Antibody Fv variants against a DRTGG domain

The binder covered a mixed surface on a DRTGG domain from Eubacteriales, made up of parts of two helices and the nearby strands and loops. It was an antibody Fv of 227 residues.

Target sequence: MTVGQLIRKGLFGVLNSGNEDSVISNVFSCDLLSLAMTKDLNGCAWFTVIGNVNTIAVAAHTGASCVVLCEKVKPDADALLKAQEHNIALFVSDKPVFDSAAELYAITDV

Starting design: VH: QITLKESGPTLVKPTQTLTLTCTVSGFSVADSILNWIRQPPGKALEWLGVIQRYGFKRYNAAFMSRLTITKDNSKNQVVLTMNNMDPVDTATYYCARDEWLGSDVDFLYWGQGTLVTVSS VL: DIQMTQSPSSLSASVGDRVTITCKASQDIDKELAWYQQKPGKAPKLLIYDASSLQTGVPDRFSGSGYGTDFTFTISSLQPEDIATYFCQQEDSAPWTFGQGTKLEIK

Co-folded model of the target and the binder:
């Protein structure tokens, strides 16, 4: 599944489209940015409640295909601008981290 | 019972702005993904655009310069606005709800359509 | 944009005949294709999704097959109520594009 396909499904609210050709092959959940930064998130949809500019910087560094902000968390204005500048797909979900990740996982081959 | 109904003017003059309203029943616009699709007489369907649950919009590039889709969750309505109408825009206009079927997104629920004629 | 080309543009057949309509996509769309029936003055009705999956309430005389670029829609035994225009739609990428349709008539 690609970021563009996830947008079309409308499972999550879309805050920034990002690179719609990016492949989503796995889910990842972590709210500790220092730990998330150590991972290779290439091909991952990253579910978190941390909506600051550093989350976007970590996503760009780790190669995450998208970030999903759970629990209705709104990104800081700087975070949204940084997502736009770095072409990082950014979504919002009303549900908790696990429930949101489970929904995406249920509709993918991963 | 799920229903969608398009309403608005049936006759529009060239250069005028068309406004169509899709009123839905049996489900909430707030929780749904709604499209506008048109069919010129005797021709293929043309997808115009979509509005998603949280207000994300996407338009067909061929129409995006003059197309706006908005919604009002409290009225359970989605509104199409199309500027600078031309006789070639004469068509039946439908609203349709996205439905997740299998691995894909399909148009399962359609309104009855409304014919809009653009003529002097 | 993905172009959808249907063949034939019109078809005349007798009740009980097997009817076959084809749809070709301008690029690989996997199995992401839908088939619709449209009667005059009515909205389209979804018959088949994911190339071969029959929508609920659709008679099993309707079927679809194909993968990649070449897709086939079949009515195994034509009934009088099947008079309509049939068309495909690619489900792969926006803008969603539709075939021009095949008008089916009974002899």
């Amino acid at each position: 599944m690609t970021v563009g396909q996830l947008i079309r499904k409308g499972l999550f609210g879309v805050l920034n489209s990002g690179n719609e050709d990016s492949v989503i092959s796995n889910v990842f959940s972590c709210d500790l940015l220092s730990l998330a930064m150590t991972k290779d998130l290439n091909g991952c949809a990253w579910f978190t409640v941390i909506g600051n500019v550093n989350t976007i910087a970590v996503a760009a560094h780790t190669g995450a295909s998208c970030v999903v902000l759970c629990e209705k968390v709104k990104p800081d204005a700087d975070a949204l601008l940084k997502a736009q500048e770095h072409n990082i797909a950014l979504f919002v979900s009303d549900k908790p981290v696990f429930d949101s990740a489970a929904e995406l996982y249920a509709i993918t081959d991963v | 019972q799920i229903t969608l109904k398009e309403s608005g003017p049936t006759l529009v003059k060239p250069t005028q702005t068309l406004t169509l309203t899709c009123t839905v029943s049996g489900f909430s616009v707030a929780d749904s993904i709604l499209n506008w699709i048109r069919q010129p007489p005797g021709k293929a369907l043309e997808w115009l655009g979509v509005i998603q649950r949280y207000g994300f919009k996407r338009y067909n590039a061929a129409f995006m310069s003059r197309l706006t889709i908005t919604k009002d969750n409290s009225k359970n309505q989605v509104v199409l606005t199309m500027n600078n109408m031309d006789p070639v825009d004469t068509a039946t206009y439908y609203c349709a709800r996205d439905e997740w079927l299998g691995s894909d997104v399909d148009f399962l629920y359609w309104g009855q359509g409304t014919l809009v004629t653009v003529s002097s | 944009d993905i172009q959808m080309t249907q063949s034939p543009s019109s078809l005349s057949a007798s009740v009980g005949d097997r009817v076959t309509i084809t749809c070709k996509a301008s690029q690989d769309i996997d199995k992401e294709l839908a088939w619709y029936q449209q009667k005059p003055g009515k909205a389209p009705k979804l018959l088949i999704y994911d190339a071969s999956s029959l929508q609920t309430g659709v008679p099993d005389r309707f079927s679809g097959s194909g993968y990649g670029t070449d897709f086939t829609f079949t009515i195994s035994s034509l009934q009088p109520e099947d008079i309509a225009t049939y068309f495909c739609q690619q489900e792969d990428s926006a803008p969603w594009t539709f075939g021009q349709g095949t008008k089916l008539e009974i002899k």

All structures and outcomes here were computed, not measured in experiments. Binder residues carry H: for the heavy chain or L: for the light chain, and residues without a prefix belong to the target. Numbering is sequential along each chain and follows no antibody scheme. Each step was built on, and compared with, the best design so far, called the current lead.

Step 1 changed H:aspartate 104 to glycine in CDR-H3, where the aspartate only grazed Lys9. With this edit, the binder was predicted to hold the target less tightly. The variant could not be placed reliably on the target. Glycine may have loosened the loop, and it also removed a negative charge near a lysine.

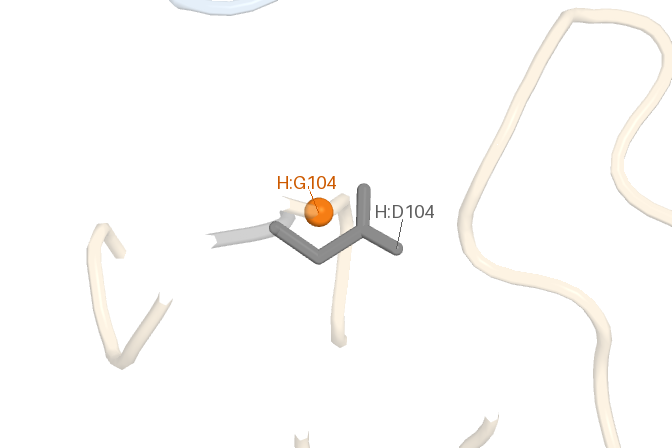
The site of H:aspartate 104 to glycine, with the old side chain in gray and the new in orange; target residues, blue in the close-ups, are too distant to appear here. Throughout, dashed lines are the polar contacts of just the one model drawn; some don't hold up in repeat predictions, and the text doesn't count them.

Step 2 changed L:aspartate 30 to tyrosine, at a CDR-L1 position with no lasting target contact. This variant was expected to bind less tightly than the current lead, still the starting design. No dependable model of the complex emerged, and the contacts did not explain the loss.

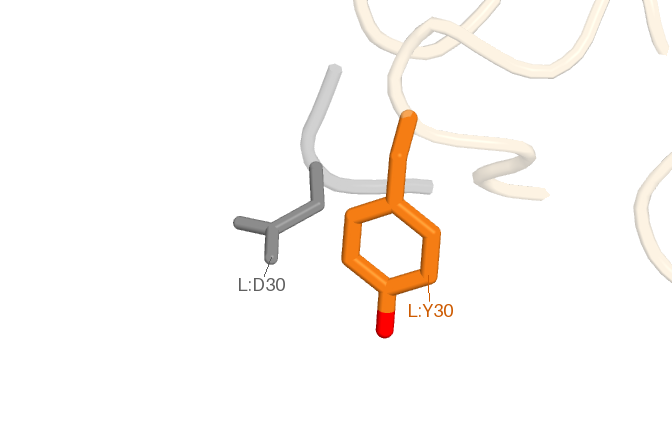
The site of L:aspartate 30 to tyrosine, with no target residue near enough to draw.

Step 3 changed L:glutamate 91 to threonine in CDR-L3. The glutamate had no regular partner on the target. The edit stabilized the modelled complex and was carried forward.

The threonine made no steady contact either, but the interface changed elsewhere. H:Asp104 formed a salt bridge with Arg8, H:Trp100 settled against the same arginine, and H:Arg58 gained a hydrogen bond to Ser17. Meanwhile H:Ile33 left Gly10, H:Trp100 left Ile107, and H:Tyr54 lost its hydrogen bond to Asp94. The benefit was probably indirect, with a smaller, neutral side chain letting the loops fit differently around Arg8.

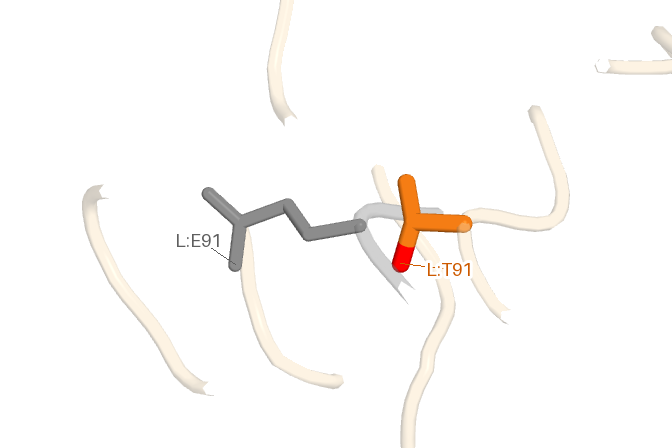
The site of L:glutamate 91 to threonine, with no target residue in drawing range.

Step 4 changed H:arginine 58 to glutamine in CDR-H2. The arginine had reached two target loop residues, forming a salt bridge with Glu20 and a hydrogen bond with Ser17. By prediction, the edit made the Fv bind far worse. Its bound position was uncertain, but glutamine is shorter and uncharged, so the loss of the ion pair was a likely cause.

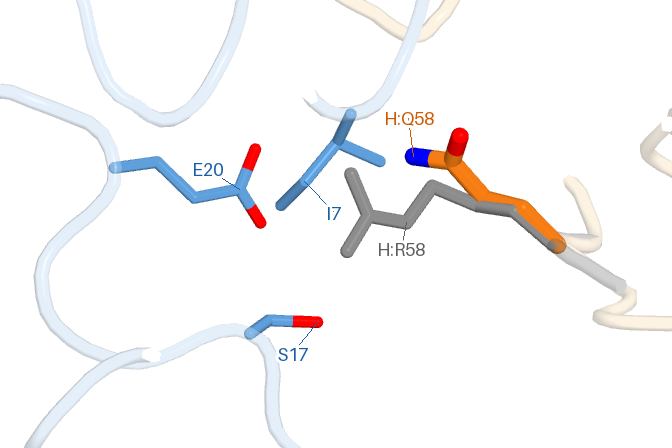
H:arginine 58 to glutamine, overlaid on the earlier design's pose, with Ile7, Ser17 and Glu20.

Step 5 changed H:phenylalanine 56 to leucine, also in CDR-H2. The ring had rested on Ile7 in a helix and Val14 in a strand. The edit was computed to reduce affinity, and it gave no trustworthy binding geometry. Leucine kept the position hydrophobic, which suggested that this patch also depended on the size and flat shape of the phenyl ring.

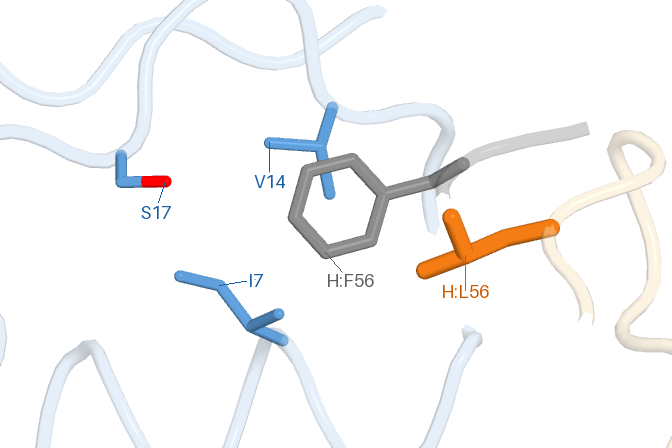
H:phenylalanine 56 to leucine, beside Ile7, Val14 and Ser17.

Step 6 changed H:arginine 58 to glycine, again replacing the partner of Ser17 and Glu20. With glycine there, the binder appeared in the calculations to bind far less tightly. No clear bound arrangement was found. A polar side chain and no side chain had now both fared badly, consistent with a need for arginine's charge and reach.

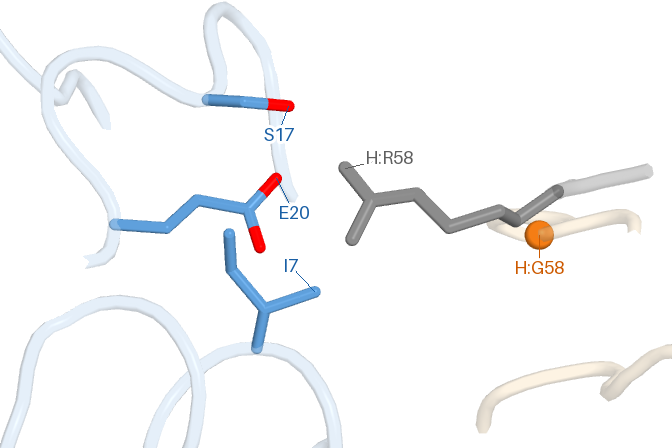
H:arginine 58 to glycine, beside Ile7, Ser17 and Glu20.

Step 7 changed H:tryptophan 100 to aspartate in CDR-H3. The indole had lain against Gln5, Arg8 and Lys9 on a target helix. Predicted binding was far weaker than for the current lead, and the new contacts could not be established. An acid might seem a good match for two basic residues, but this position probably needed a broad ring to cover their long side chains.

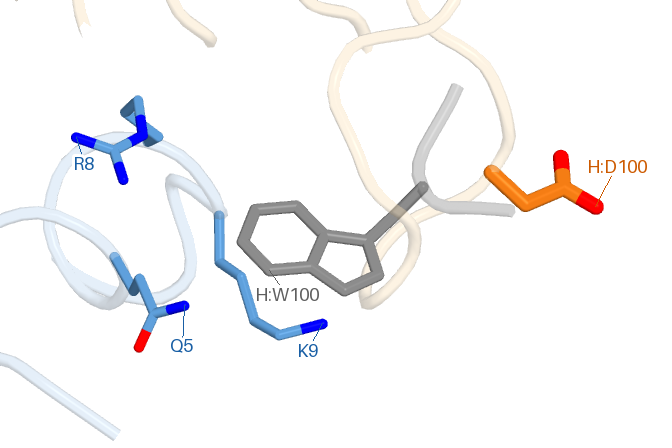
H:tryptophan 100 to aspartate, overlaid on the earlier design's pose, with Gln5, Arg8 and Lys9.

Step 8 changed H:arginine 53 to serine in CDR-H2, where the arginine had donated a hydrogen bond to the backbone of Gly10. The computed outcome was a strongly destabilized complex, with no well-defined placement of the binder. Serine can also donate a hydrogen bond, but it was presumably too short to reach that loop.

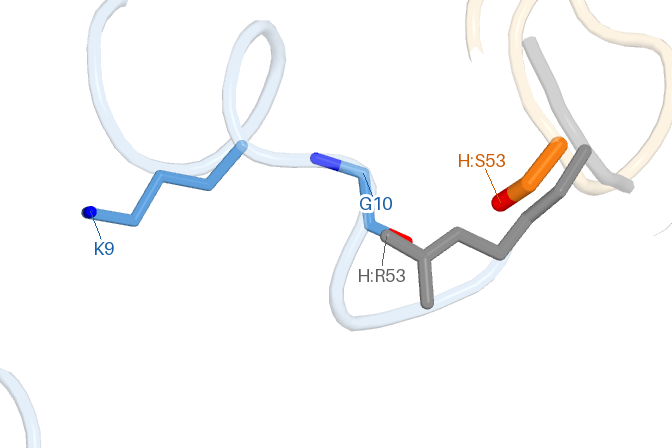
H:arginine 53 to serine, overlaid on the earlier design's pose, with Lys9 and Gly10.

Step 9 changed H:aspartate 104 to methionine. In the current lead, this CDR-H3 aspartate formed a salt bridge with Arg8. The edit made predicted binding far worse and left the geometry unresolved. Methionine could not replace the ion pair, and its bulk may have added to the cost. Together with the glycine variant, it suggested that an acid suited this spot near Arg8 and Lys9.

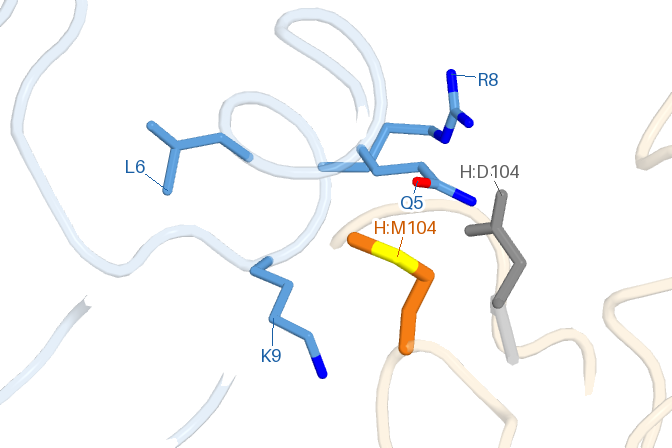
H:aspartate 104 to methionine, beside Gln5, Leu6, Arg8 and Lys9.

Step 10 combined H:serine 103 to arginine in CDR-H3 with L:tryptophan 96 to leucine in CDR-L3. The serine had only brushed Gln5, while the tryptophan had leaned on Arg8. The pair greatly enhanced predicted affinity, and both edits entered the current lead.

The binder shifted on the target. H:Arg103 lay against Ile107 and formed a salt bridge with Asp109, while L:Leu96 kept the contact with Arg8. H:Tyr54 traded Phe12 for Leu15 and Val92, H:Trp100 traded Arg8 for Leu11, and H:Arg58 lost its bond to Ser17. Arginine plausibly suited a hydrophobic residue with an acid nearby, and the smaller leucine may have allowed the shift. Neither edit was tried alone, so the credit could not be divided.

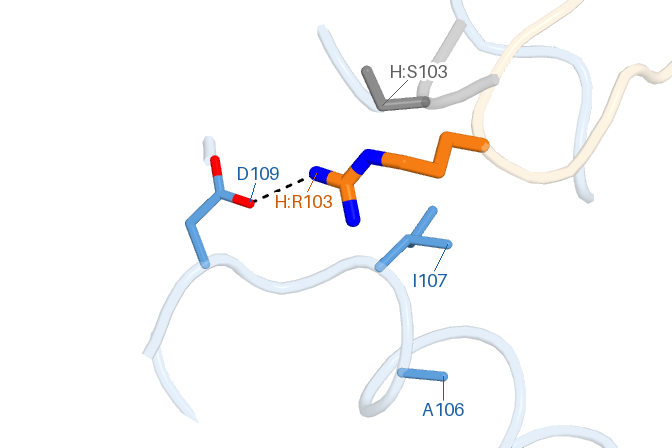
H:serine 103 to arginine, with the old binder overlaid on the new pose, beside Ala106, Ile107 and Asp109.

Step 11 combined H:tyrosine 54 to lysine in CDR-H2 with H:arginine 103 to isoleucine. The tyrosine had covered Gly13, Leu15 and Val92, and the arginine had engaged Ile107 and Asp109. This variant was modelled as binding far less tightly than the current lead, and it had no reliable bound structure. Losing the aromatic packing, the salt bridge or both could have been responsible.

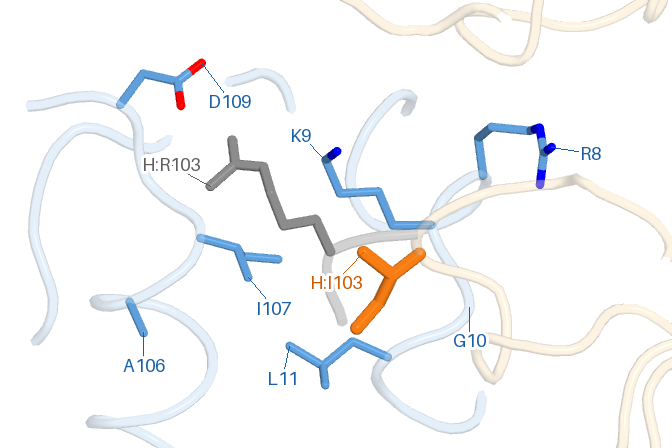
H:arginine 103 to isoleucine, overlaid on the earlier design's pose, with target residues including Lys9, Ala106, Ile107 and Asp109.

Step 12 changed H:phenylalanine 107 to leucine, at a CDR-H3 position with no persistent target contact. The computed stability of the complex was essentially unchanged, and the edit was not kept. Leucine likewise found no steady partner, which probably explained the tolerance. Elsewhere, hydrogen bonds appeared from H:Arg53 to the Leu11 backbone and from L:Asp92 to Gln5, while H:Tyr54 lost touch with Leu15.

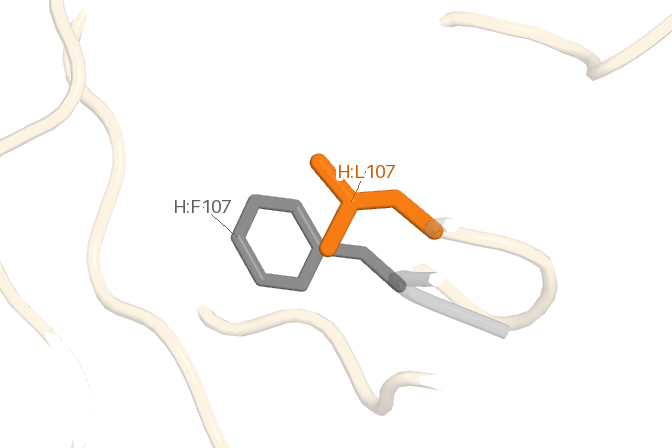
The site of H:phenylalanine 107 to leucine, with no target residue close enough to show.

Step 13 changed L:alanine 94 to leucine in CDR-L3. The alanine had not touched the target consistently. The edit was predicted to make the Fv bind better, and it joined the current lead.

The leucine reached Arg8, which also gained a salt bridge with H:Asp98. H:Arg53 bonded to the Leu11 backbone and H:Arg58 to Ser17, while H:Tyr54 parted from Leu15. The longer nonpolar side chain probably helped by covering the aliphatic part of Arg8 while leaving its charged tip free to pair with an acid.

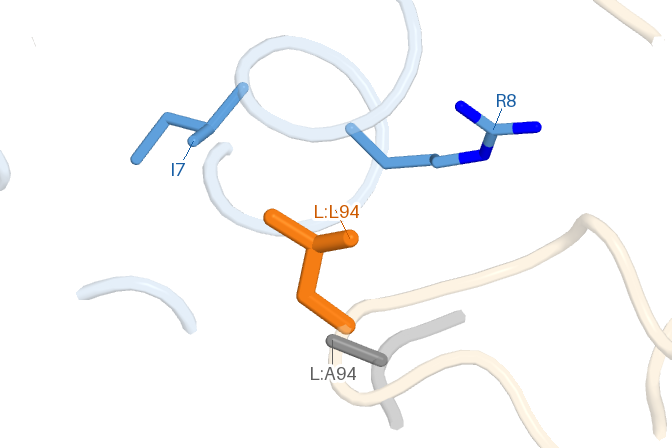
L:alanine 94 to leucine, beside Ile7 and Arg8.

Step 14 changed H:phenylalanine 56 to tryptophan, at the CDR-H2 position over Ile7 and Val14. In the prediction, this was an affinity-reducing edit. Tryptophan touched the same residues, but H:Arg58 lost its hydrogen bond to Ser17, perhaps disturbed by the larger ring. Since leucine had also done worse, the patch seemed to fit phenylalanine more closely than either a smaller or a larger side chain.

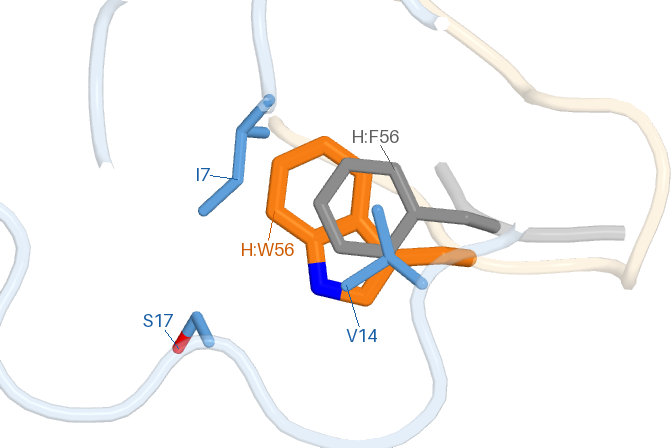
H:phenylalanine 56 to tryptophan, beside Ile7, Val14 and Ser17.

Step 15 changed H:tyrosine 54 to phenylalanine. The tyrosine had sat against the strand residues Gly13 and Val92. With this edit, the binder was expected to bind about as tightly, so the current lead stayed. Phenylalanine kept those contacts and also touched Asp94, while H:Arg53 lost its bond to the Gly10 backbone. The tyrosine hydroxyl apparently contributed little in this setting.

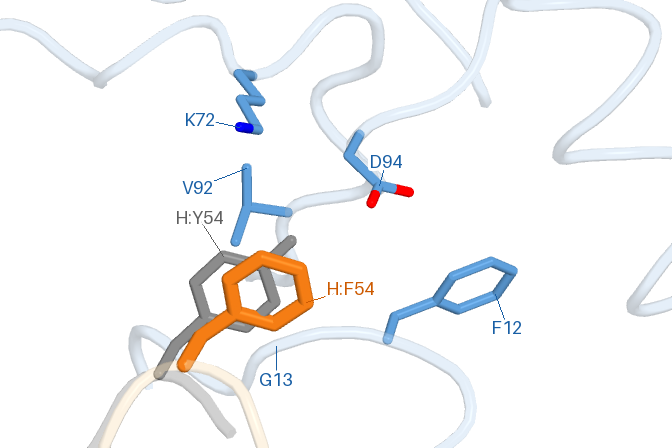
H:tyrosine 54 to phenylalanine, beside Phe12, Gly13, Lys72, Val92 and Asp94.

The best design of the series was the one from step 13. It carried H:serine 103 to arginine, L:glutamate 91 to threonine, L:alanine 94 to leucine and L:tryptophan 96 to leucine. It ranked far above the start, and its interface was predicted with confidence.

Final design: VH: QITLKESGPTLVKPTQTLTLTCTVSGFSVADSILNWIRQPPGKALEWLGVIQRYGFKRYNAAFMSRLTITKDNSKNQVVLTMNNMDPVDTATYYCARDEWLGRDVDFLYWGQGTLVTVSS VL: DIQMTQSPSSLSASVGDRVTITCKASQDIDKELAWYQQKPGKAPKLLIYDASSLQTGVPDRFSGSGYGTDFTFTISSLQPEDIATYFCQQTDSLPLTFGQGTKLEIK

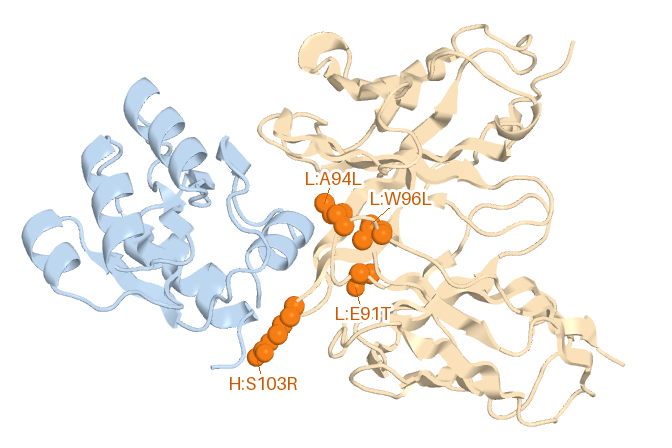
The whole final complex, with the target in pale blue, the binder in pale orange and the side chains that differ from the start as orange spheres.

Overall, the predictions favored a binder that surrounded the target's Arg8 and Lys9 with both nonpolar surface and acids. In the final model, L:Leu94 and L:Leu96 lay against Arg8, H:Asp98 paired with its charge, and H:Val105 and L:Thr91 bonded to it through their backbones. H:Trp100 and H:Val105 covered Lys9, which formed salt bridges with L:Glu32 and with H:Asp104, earlier the partner of Arg8. Placement of the acids mattered: aspartate was preferred at H:104, but tryptophan far outranked it at H:100, and threonine outranked glutamate at L:91.

Around that center, the predictions favored arginines at H:53 for the Gly10 and Leu11 backbone and at H:58 for Ser17 and Glu20. Arginine at H:103 reached Ile107 and Asp109, though its gain was seen only together with L:Leu96. Phenylalanine was the best residue tried at H:56, and either tyrosine or phenylalanine served at H:54. The edits to avoid were those that shortened and neutralized the interface arginines, removed the ring at H:100, resized the side chain at H:56, or gave up the aspartate at H:104 or L:30.